Nanobody mutations against the enamine deaminase RidA

The surface of bacterial RidA that the binder covers is made mostly of loops, with a few helical residues alongside. It mixes charged and polar side chains with hydrophobic ones.

Target sequence: MEYLTSANTPAHLPFSEAVRVGHTVYLSGQIGLIPGTSELANDNFDQEARQVMSNIKTTLETHRMSMADLVKCTVMLTDIKEFGRFNQVYKSFFQAPFPARSAFVVKELALGAQVEVECIAALSQ

Starting nanobody sequence: QVQLVESGGGLVQAEGSLRLSCLVSGDIPSNGYLGWYRQAPGKQREFVARIVGGGSTYYADSVRGRFTISKDNSKKTLYLQMGSLQPEDTAVYYCRLRHSDSYWGQGTQVTVSS

Predicted structure:
Amino acid sequence: MEYLTSANTPAHLPFSEAVRVGHTVYLSGQIGLIPGTSELANDNFDQEARQVMSNIKTTLETHRMSMADLVKCTVMLTDIKEFGRFNQVYKSFFQAPFPARSAFVVKELALGAQVEVECIAALSQ
Amino acid sequence: QVQLVESGGGLVQAEGSLRLSCLVSGDIPSNGYLGWYRQAPGKQREFVARIVGGGSTYYADSVRGRFTISKDNSKKTLYLQMGSLQPEDTAVYYCRLRHSDSYWGQGTQVTVSS
């Protein structure tokens, strides 16, 4: 069992960036924080959604994985009306086949984020 | 269409207080986020405070403990109560409504003299 960290995960927060258990990697959820800051990339919803997906991609690459290793993602939105816009951004980060997915609306996300995505990766072998 | 109009700016002495208002008109999304940003001359616009649909508030570190954001839904008005003002708080203050896109007010000048 391996607890994964990087410079992008503040040491004072009570969670790991990801945890590897055998061939399965559990990633912490991501919101649209601009790397190295506590500010959301939130000029508009599309920018925030892209930042979320980019943060996931960066986390994976930091630990020698890729978006192709993802097998499950959970999508949390604060407004269902943004679901179509989110899907357009989301699909641009993948080639088929896509990970399994759940998507739903929550009352509120940390720091006033409009979207959070949590993923699980599975490694070959 | 959404319109935002700030008011309440002005000149104030250091350690003084000022209350900014932002009147929001038009069709306001129920789950939009309201906030304050500021821009000093020659600097980038920076986050000051945000209030989200559930009432939770968030502040920039530089203003935490001195500024209070609030809203009155019946008056469609966002407020920023600024206390213990310092010359470094001098800026144009902007109201922002964020949902799928951002709407900005025209800004109100706050000048803190030493």

All structures and binding effects here come from computer prediction, not laboratory measurement. Residues are numbered sequentially along each chain, without an antibody numbering scheme. Each round mutates the nanobody's binding loops (CDRs) and compares the result with the parent, the best design so far. The starting nanobody has no reliably modelled position on the target.

Round 1. Problem: Determine whether predicted binding rises after mutating Gly54 to Ser and Ser100 to Asn. Solution: No, it stays about flat. These CDR2 and CDR3 mutations add small polar groups, but neither design docks convincingly, so there are no contacts to compare. The parent stays.

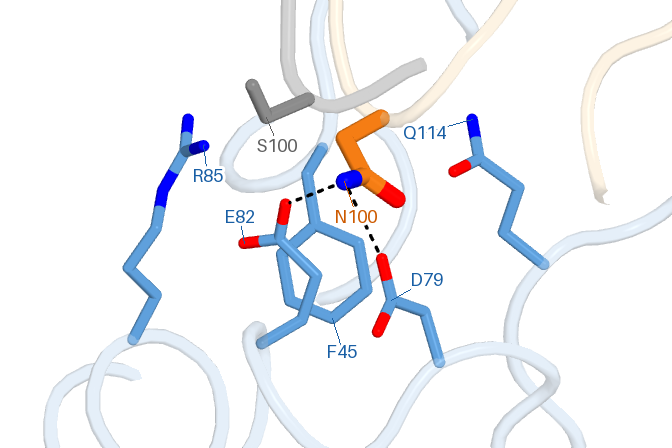
Ser100 to Asn near target Phe45, Glu82 and Gln114, with the old side chain gray, the new one orange and target residues blue. The close-ups each come from a single predicted structure, whose polar contacts are dashed; the discussion ignores those that don't recur across predictions.

Round 2. Problem: Up, down or flat: how does changing Arg96 to His and Asp101 to Trp affect predicted binding? Solution: Down. CDR3 trades two charged side chains for aromatic rings. With the placement still uncertain, contacts cannot explain the decline, and the pair is dropped.

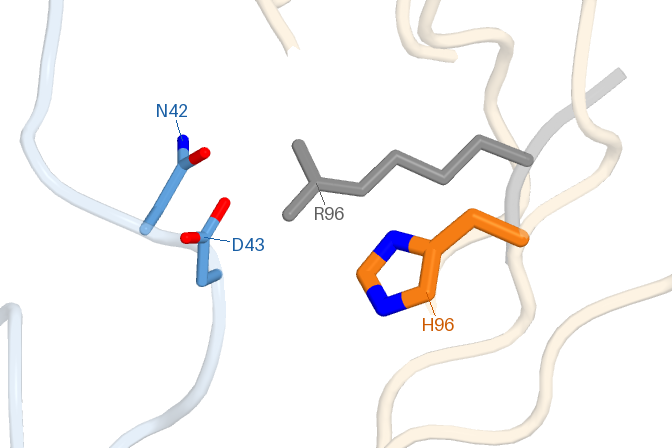
Arg96 to His, with target Asn42 and Asp43.

Round 3. Problem: What is the expected affinity change for Tyr58 to Asp, Arg96 to Asn and Ser102 to Ala? Solution: A decrease. CDR2 loses a ring, and CDR3 a positive charge and a hydroxyl. No dependable complex shows which loss matters. The parent is kept.

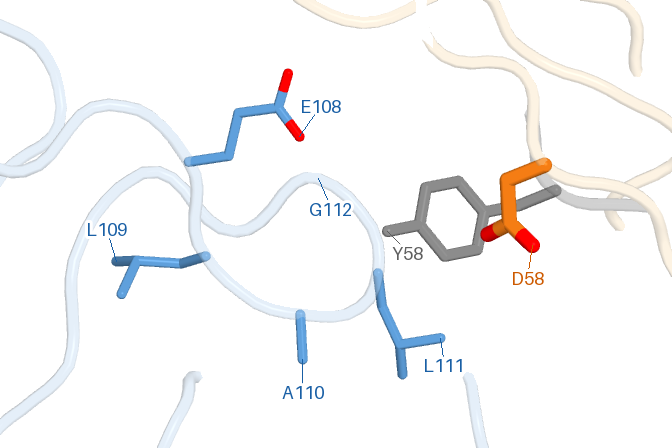
Tyr58 to Asp, with target residues Glu108 to Gly112.

Round 4. Problem: Summarise the predicted consequence of Ser56 to Asp with Tyr58 to His. Solution: Reduced binding. CDR2 gains a negative charge and a smaller, more polar ring, but the binder remains unplaced and the cause unknown. Neither mutation is retained.

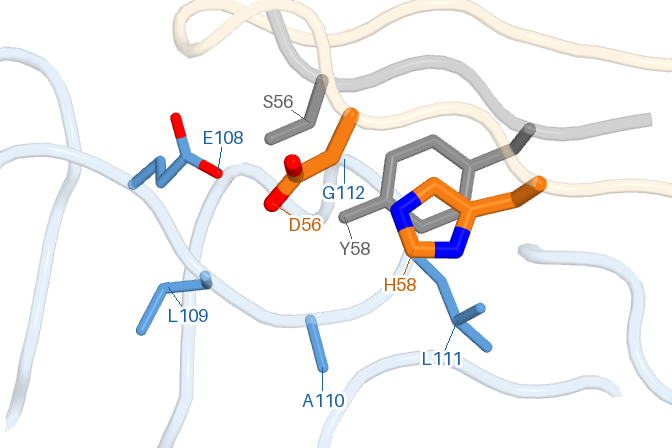
Tyr58 to His and Ser56 to Asp, with target Glu108, Leu111 and Gly112.

Round 5. Problem: Weaker or stronger in the model: the binder with Tyr33 to His and Asp101 to Trp? Solution: Weaker. The CDR1 ring shrinks while CDR3 swaps an acid for bulk. Trp101 now appears in two rejected variants, though never alone and never with trustworthy contacts.

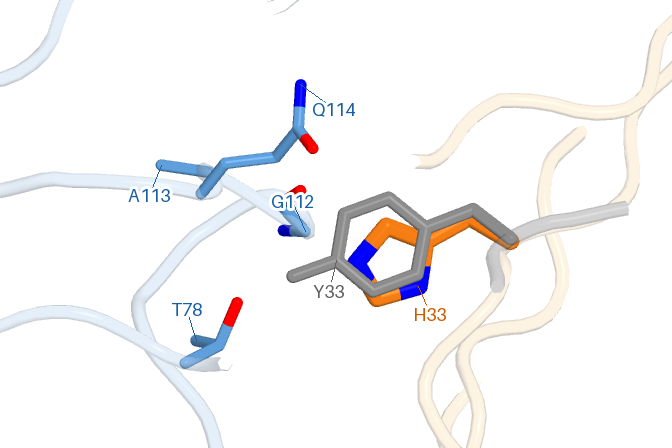
Tyr33 to His, with target Thr78, Gly112 and Gln114.

Round 6. Problem: Determine whether predicted binding rises after Ser56 to Leu and Ser100 to Ala. Solution: No, it falls. Hydrocarbon replaces a hydroxyl in both CDR2 and CDR3. The docking is too uncertain to say whether hydrogen bonds are lost, and the parent stands.

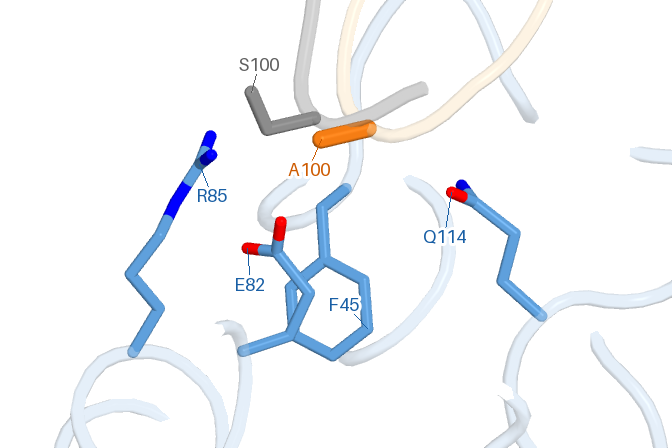
Ser100 to Ala, with target Phe45, Glu82 and Arg85.

Round 7. Problem: Up, down or flat: what do Gly32 to Ala and Ser56 to Thr do to modelled binding? Solution: About flat. Each adds just a methyl group, in CDR1 and CDR2 respectively, and the binder still finds no clear seat. Neither is adopted.

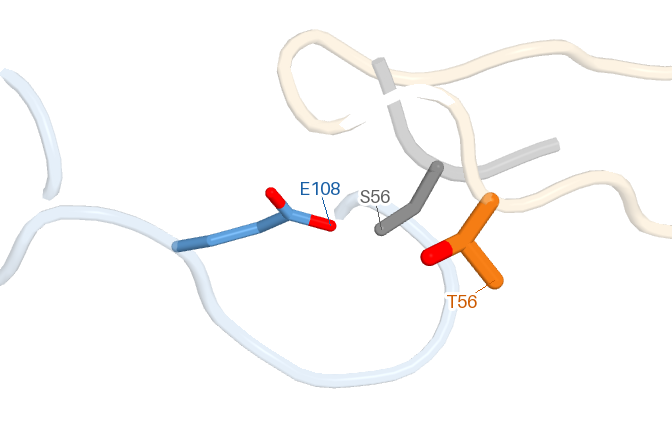
Ser56 to Thr, with target Glu108.

Round 8. Problem: What affinity change is expected from Tyr58 to Gln and Ser100 to Arg? Solution: A decrease. CDR2 loses its ring at 58 and CDR3 gains a long cation, so far without an interpretable interface. Every variant replacing Tyr58 up to now is rejected, but each carries other mutations too.

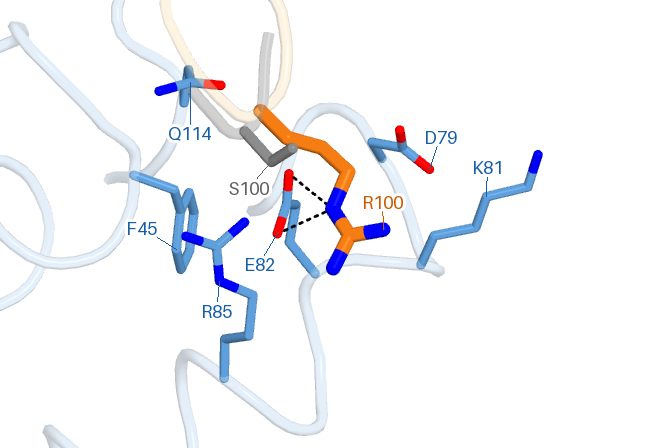
Ser100 to Arg, with target Asp79, Glu82 and Arg85.

Round 9. Problem: Summarise the computed effect of Tyr33 to Glu with Ser56 to Phe. Solution: Reduced binding. An acid replaces a ring in CDR1, and a ring appears in CDR2. No credible contacts account for the result, and the parent is unchanged.

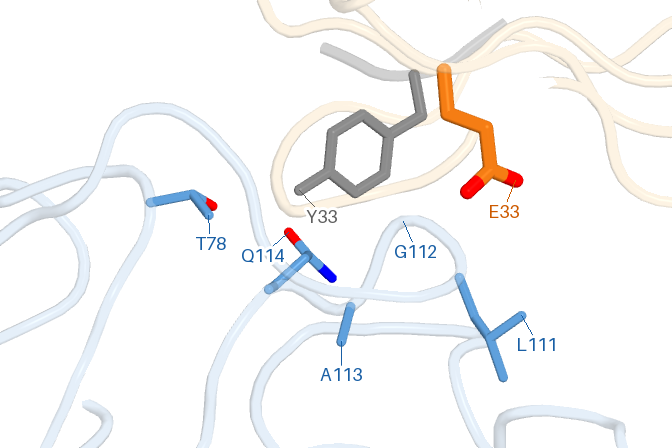
Tyr33 to Glu, with target Thr78, Leu111 and Gly112.

Round 10. Problem: Weaker or stronger, by prediction: the binder with Val52 to Pro and Ser56 to Gly? Solution: Weaker. Proline restricts the backbone and glycine loosens it, so CDR2 may change shape, though no reliable structure confirms this. Both are discarded.

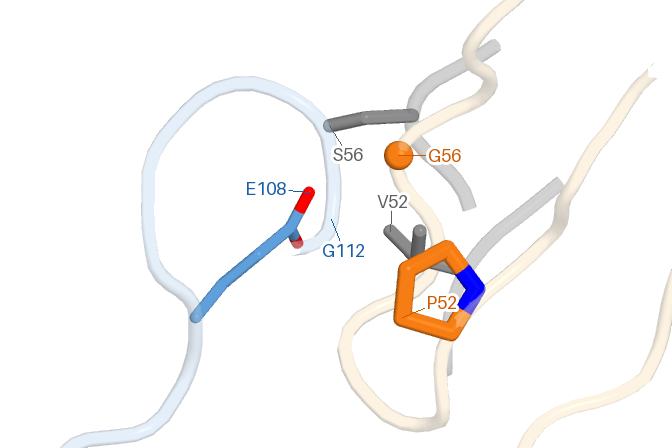
Val52 to Pro and Ser56 to Gly, with target Glu108 and Gly112.

Round 11. Problem: Determine whether predicted binding rises after Arg50 to Lys, Val52 to Leu and Ser56 to Thr. Solution: Yes, it rises, and the binder now takes a well-defined position. In CDR2, Lys50 lies against target Leu111 and hydrogen-bonds to its backbone. Leu52 rests on target Glu108 and Gly112, while Thr56 only grazes Glu108. Lysine's compact charged tip and leucine's extra reach may suit this loop better than arginine and valine, but the mutations are not tested separately. All three enter the new parent.

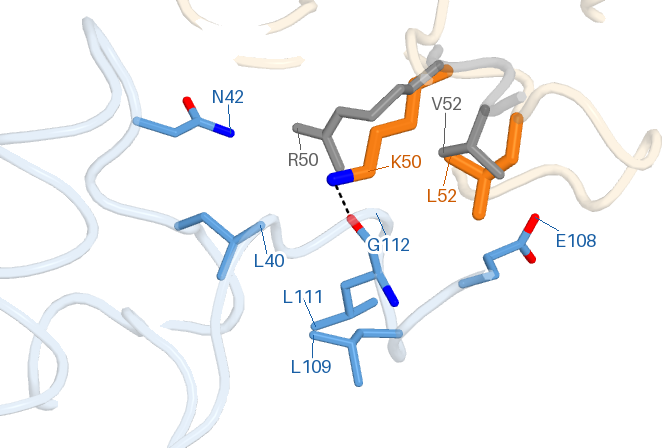
Arg50 to Lys and Val52 to Leu, with target Glu108, Leu111 and Gly112.

Round 12. Problem: Up, down or flat: how do Arg98 to Ser and Ser100 to Gly affect predicted binding? Solution: Up. In the parent's CDR3, Arg98 forms a salt bridge with target Glu48, hydrogen-bonds to Gln114 and the Asn42 backbone, and leans on Asn44. Ser98 merely brushes target Asn42 and Gln114. Gly100 gives up serine's hydrogen bond to target Glu82, keeps the backbone pairing with Phe45, and bonds through its backbone to Gln114. Binder His99 loses its own backbone bond to that glutamine, while binder Ser102 gains a bond to the target's Asn42 backbone. Smaller residues may let CDR3 settle more comfortably, outweighing the lost contacts. Both mutations carry forward.

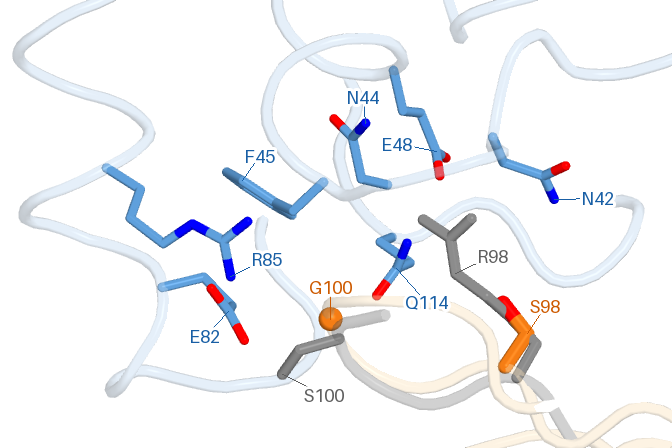
Ser100 to Gly and Arg98 to Ser, with target Asn42, Phe45, Glu48, Glu82 and Gln114.

Round 13. Problem: What is the expected affinity change for Arg96 to Tyr with Gly100 to Asn? Solution: A large decrease, and the placement becomes unreliable. In the parent, Arg96 hydrogen-bonds to both the side chain and backbone of target Asn42, and Gly100 holds target Phe45 and Gln114. Tyrosine probably cannot reproduce arginine's bonds, and asparagine may crowd the loop. Either could be responsible; the parent stays.

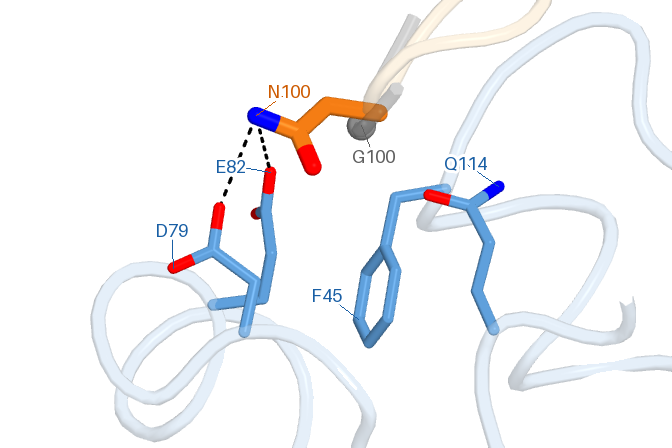
Gly100 to Asn, with target Phe45, Glu82 and Gln114.

Round 14. Problem: Summarise the predicted consequence of Lys50 to Arg, Leu52 to Val and Gly100 to Ser. Solution: Greatly reduced binding, with no dependable docking. These reversions alter the residues that meet target Leu111, Glu108 and Gly112 in CDR2, and Phe45 and Gln114 in CDR3. Disturbing both loops at once may leave too little support. None is kept.

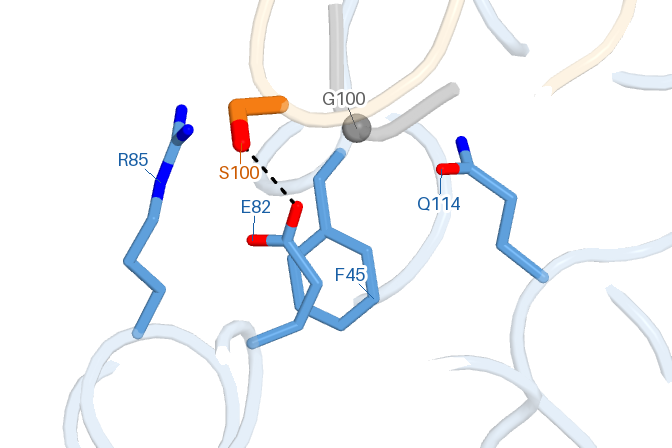
Gly100 to Ser, with target Phe45, Glu82 and Gln114.

Round 15. Problem: Weaker or stronger in the model: the binder with only Lys50 to Arg and Gly100 to Ser? Solution: Much weaker. Even with Leu52 retained, the defined interface disappears. Ser100 pairs with target Phe45 in the round 11 design, so suspicion falls on arginine's broader tip beside target Leu111. That remains an inference, since position 98 also differs from that design. The parent holds.

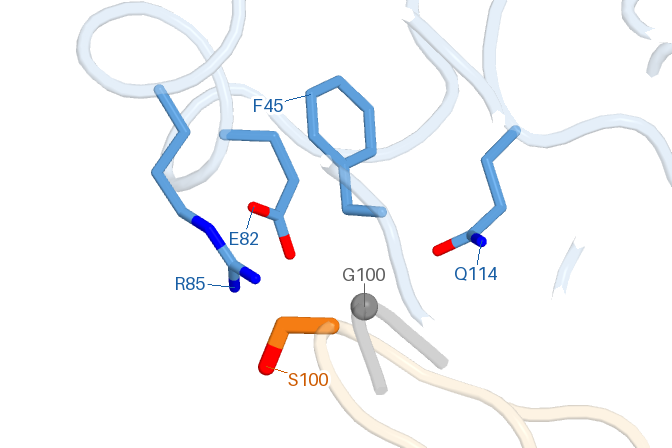
Gly100 to Ser, with target Phe45, Arg85 and Gln114.

Round 16. Problem: Determine whether predicted binding rises after Leu52 to Ile, Gly53 to Asp and Tyr58 to His. Solution: No, it falls sharply, and the binder's position is again uncertain. The parent's Tyr58 lies against target Leu111 and hydrogen-bonds to its backbone, which the shorter histidine may not reach. Isoleucine branches earlier than leucine and may fit target Glu108 and Gly112 less well. Asp53 puts an acid where glycine skims the acidic Glu108. The three are rejected together.

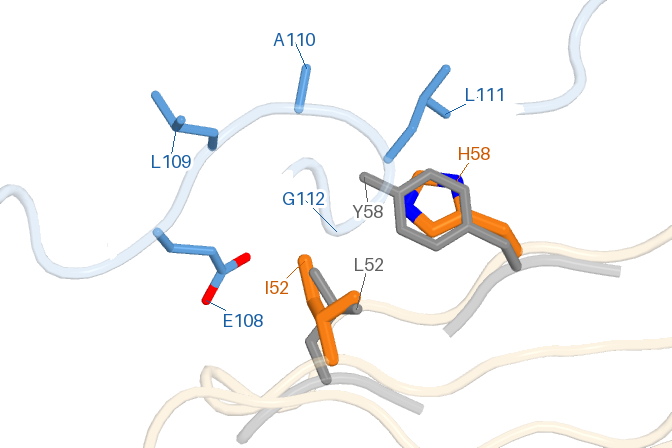
Leu52 to Ile and Tyr58 to His, with target Glu108, Leu111 and Gly112.

Round 17. Problem: Up, down or flat: what happens to predicted binding with Lys50 to Arg, Leu52 to Ile and Ser102 to Lys? Solution: Far down, without a credible complex. Besides altering two CDR2 contacts, this replaces a small CDR3 serine that hydrogen-bonds to the backbone of target Asn42 and Asp43. Lysine may be too long there, though Arg50 and Ile52 each appear in other steep declines. The parent remains.

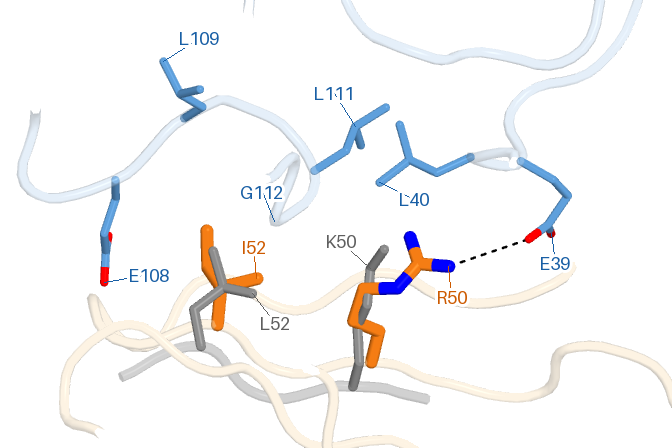
Leu52 to Ile and Lys50 to Arg, with target Leu40, Glu108, Leu111 and Gly112.

Round 18. Problem: What affinity change is expected from Ser98 to Val and His99 to Lys? Solution: A large increase. His99 only skims target Asp79 and Gln114, whereas Lys99 forms a salt bridge with Asp79. Val98, like serine, makes just glancing contact with target Asn42 and Gln114. Binder Ser102 loses its bond to the target's Asn42 backbone and settles against Asp43. Lysine's length and dependable positive charge offer the likeliest explanation, although valine may help shape CDR3. Both join the parent.

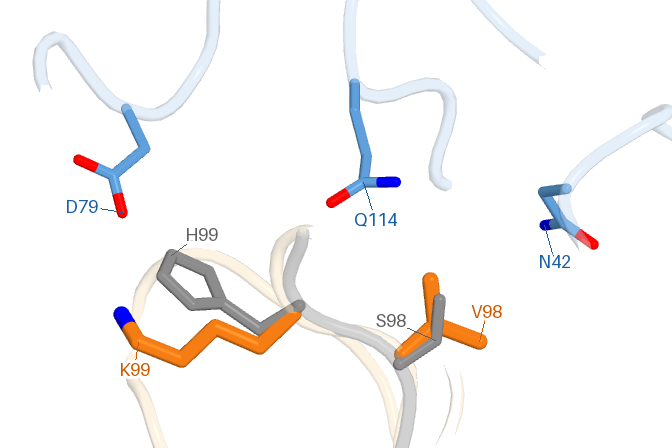
His99 to Lys and Ser98 to Val, with target Asn42, Asp79 and Gln114.

Round 19. Problem: Summarise the predicted consequence of Gly53 to Asp, Thr56 to Ser and Arg96 to Asp. Solution: Greatly reduced binding. Positions 53 and 56 still only graze target Glu108, but Asp96 has no lasting target contact, so arginine's bonds to Asn42 are gone. Binder Asn31 also loses its hydrogen bond to target Asp79. The loss at 96 is a plausible cause, as is extra negative charge facing an acidic surface. The parent is retained.

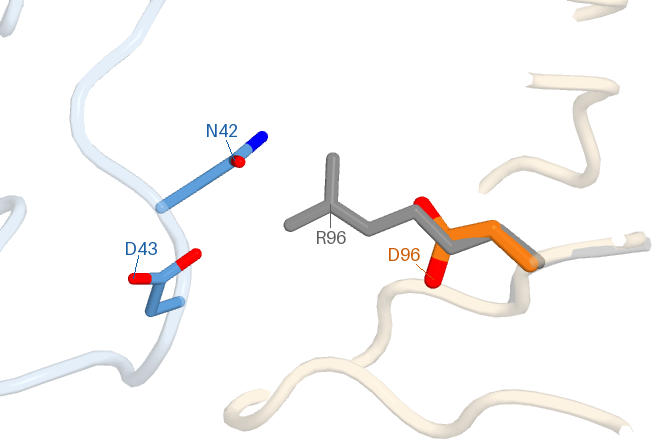
Arg96 to Asp, with target Asn42 and Asp43.

The best design overall comes from round 18 and carries Lys50, Leu52, Thr56, Val98, Lys99 and Gly100. Its interface is modelled with confidence, and its predicted binding is far better than at the start.

Final sequence: QVQLVESGGGLVQAEGSLRLSCLVSGDIPSNGYLGWYRQAPGKQREFVAKILGGGTTYYADSVRGRFTISKDNSKKTLYLQMGSLQPEDTAVYYCRLVKGDSYWGQGTQVTVSS

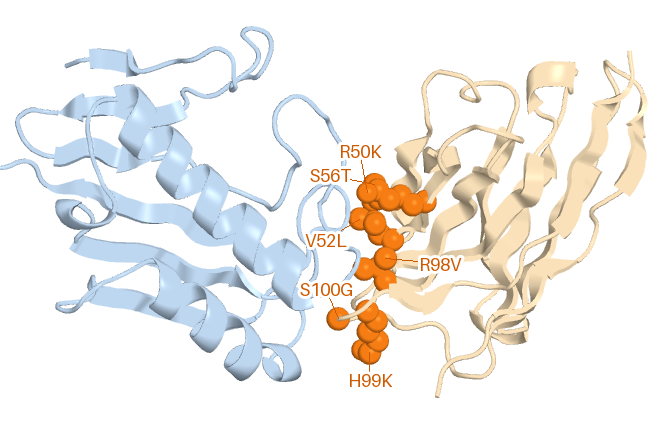
The whole final complex, with the target pale blue, the binder pale orange and side chains that differ from the start as orange spheres.

The predictions favor a binder that holds three parts of this target, though no mutation is tested alone. At the target's Glu108 to Gly112 loop, they favor Lys50 and Tyr58, which both cover Leu111 and hydrogen-bond to its backbone. Leu52 and Tyr33 supply nonpolar surface against target Gly112, and the Gly54 backbone bonds to target Glu108.

Along target Asn42 to Phe45, they favor hydrogen bonding: long Arg96 and the Tyr33 hydroxyl to Asn42, small Ser102 to the Asp43 backbone, and Gly100 to the Phe45 backbone and nearby Gln114. Binder Asp101 also bonds to Phe45 and pairs with target Arg85. At target Asp79, they favor the positive Lys99, supported by polar Asn31, which also reaches the target's Thr78 backbone. Position 98 can be small and scarcely in contact.

The combinations to avoid are those that put arginine at 50, a beta-branched residue at 52 or an acid at 53, replace Tyr58 or Arg96, or add bulk at 100 to 102.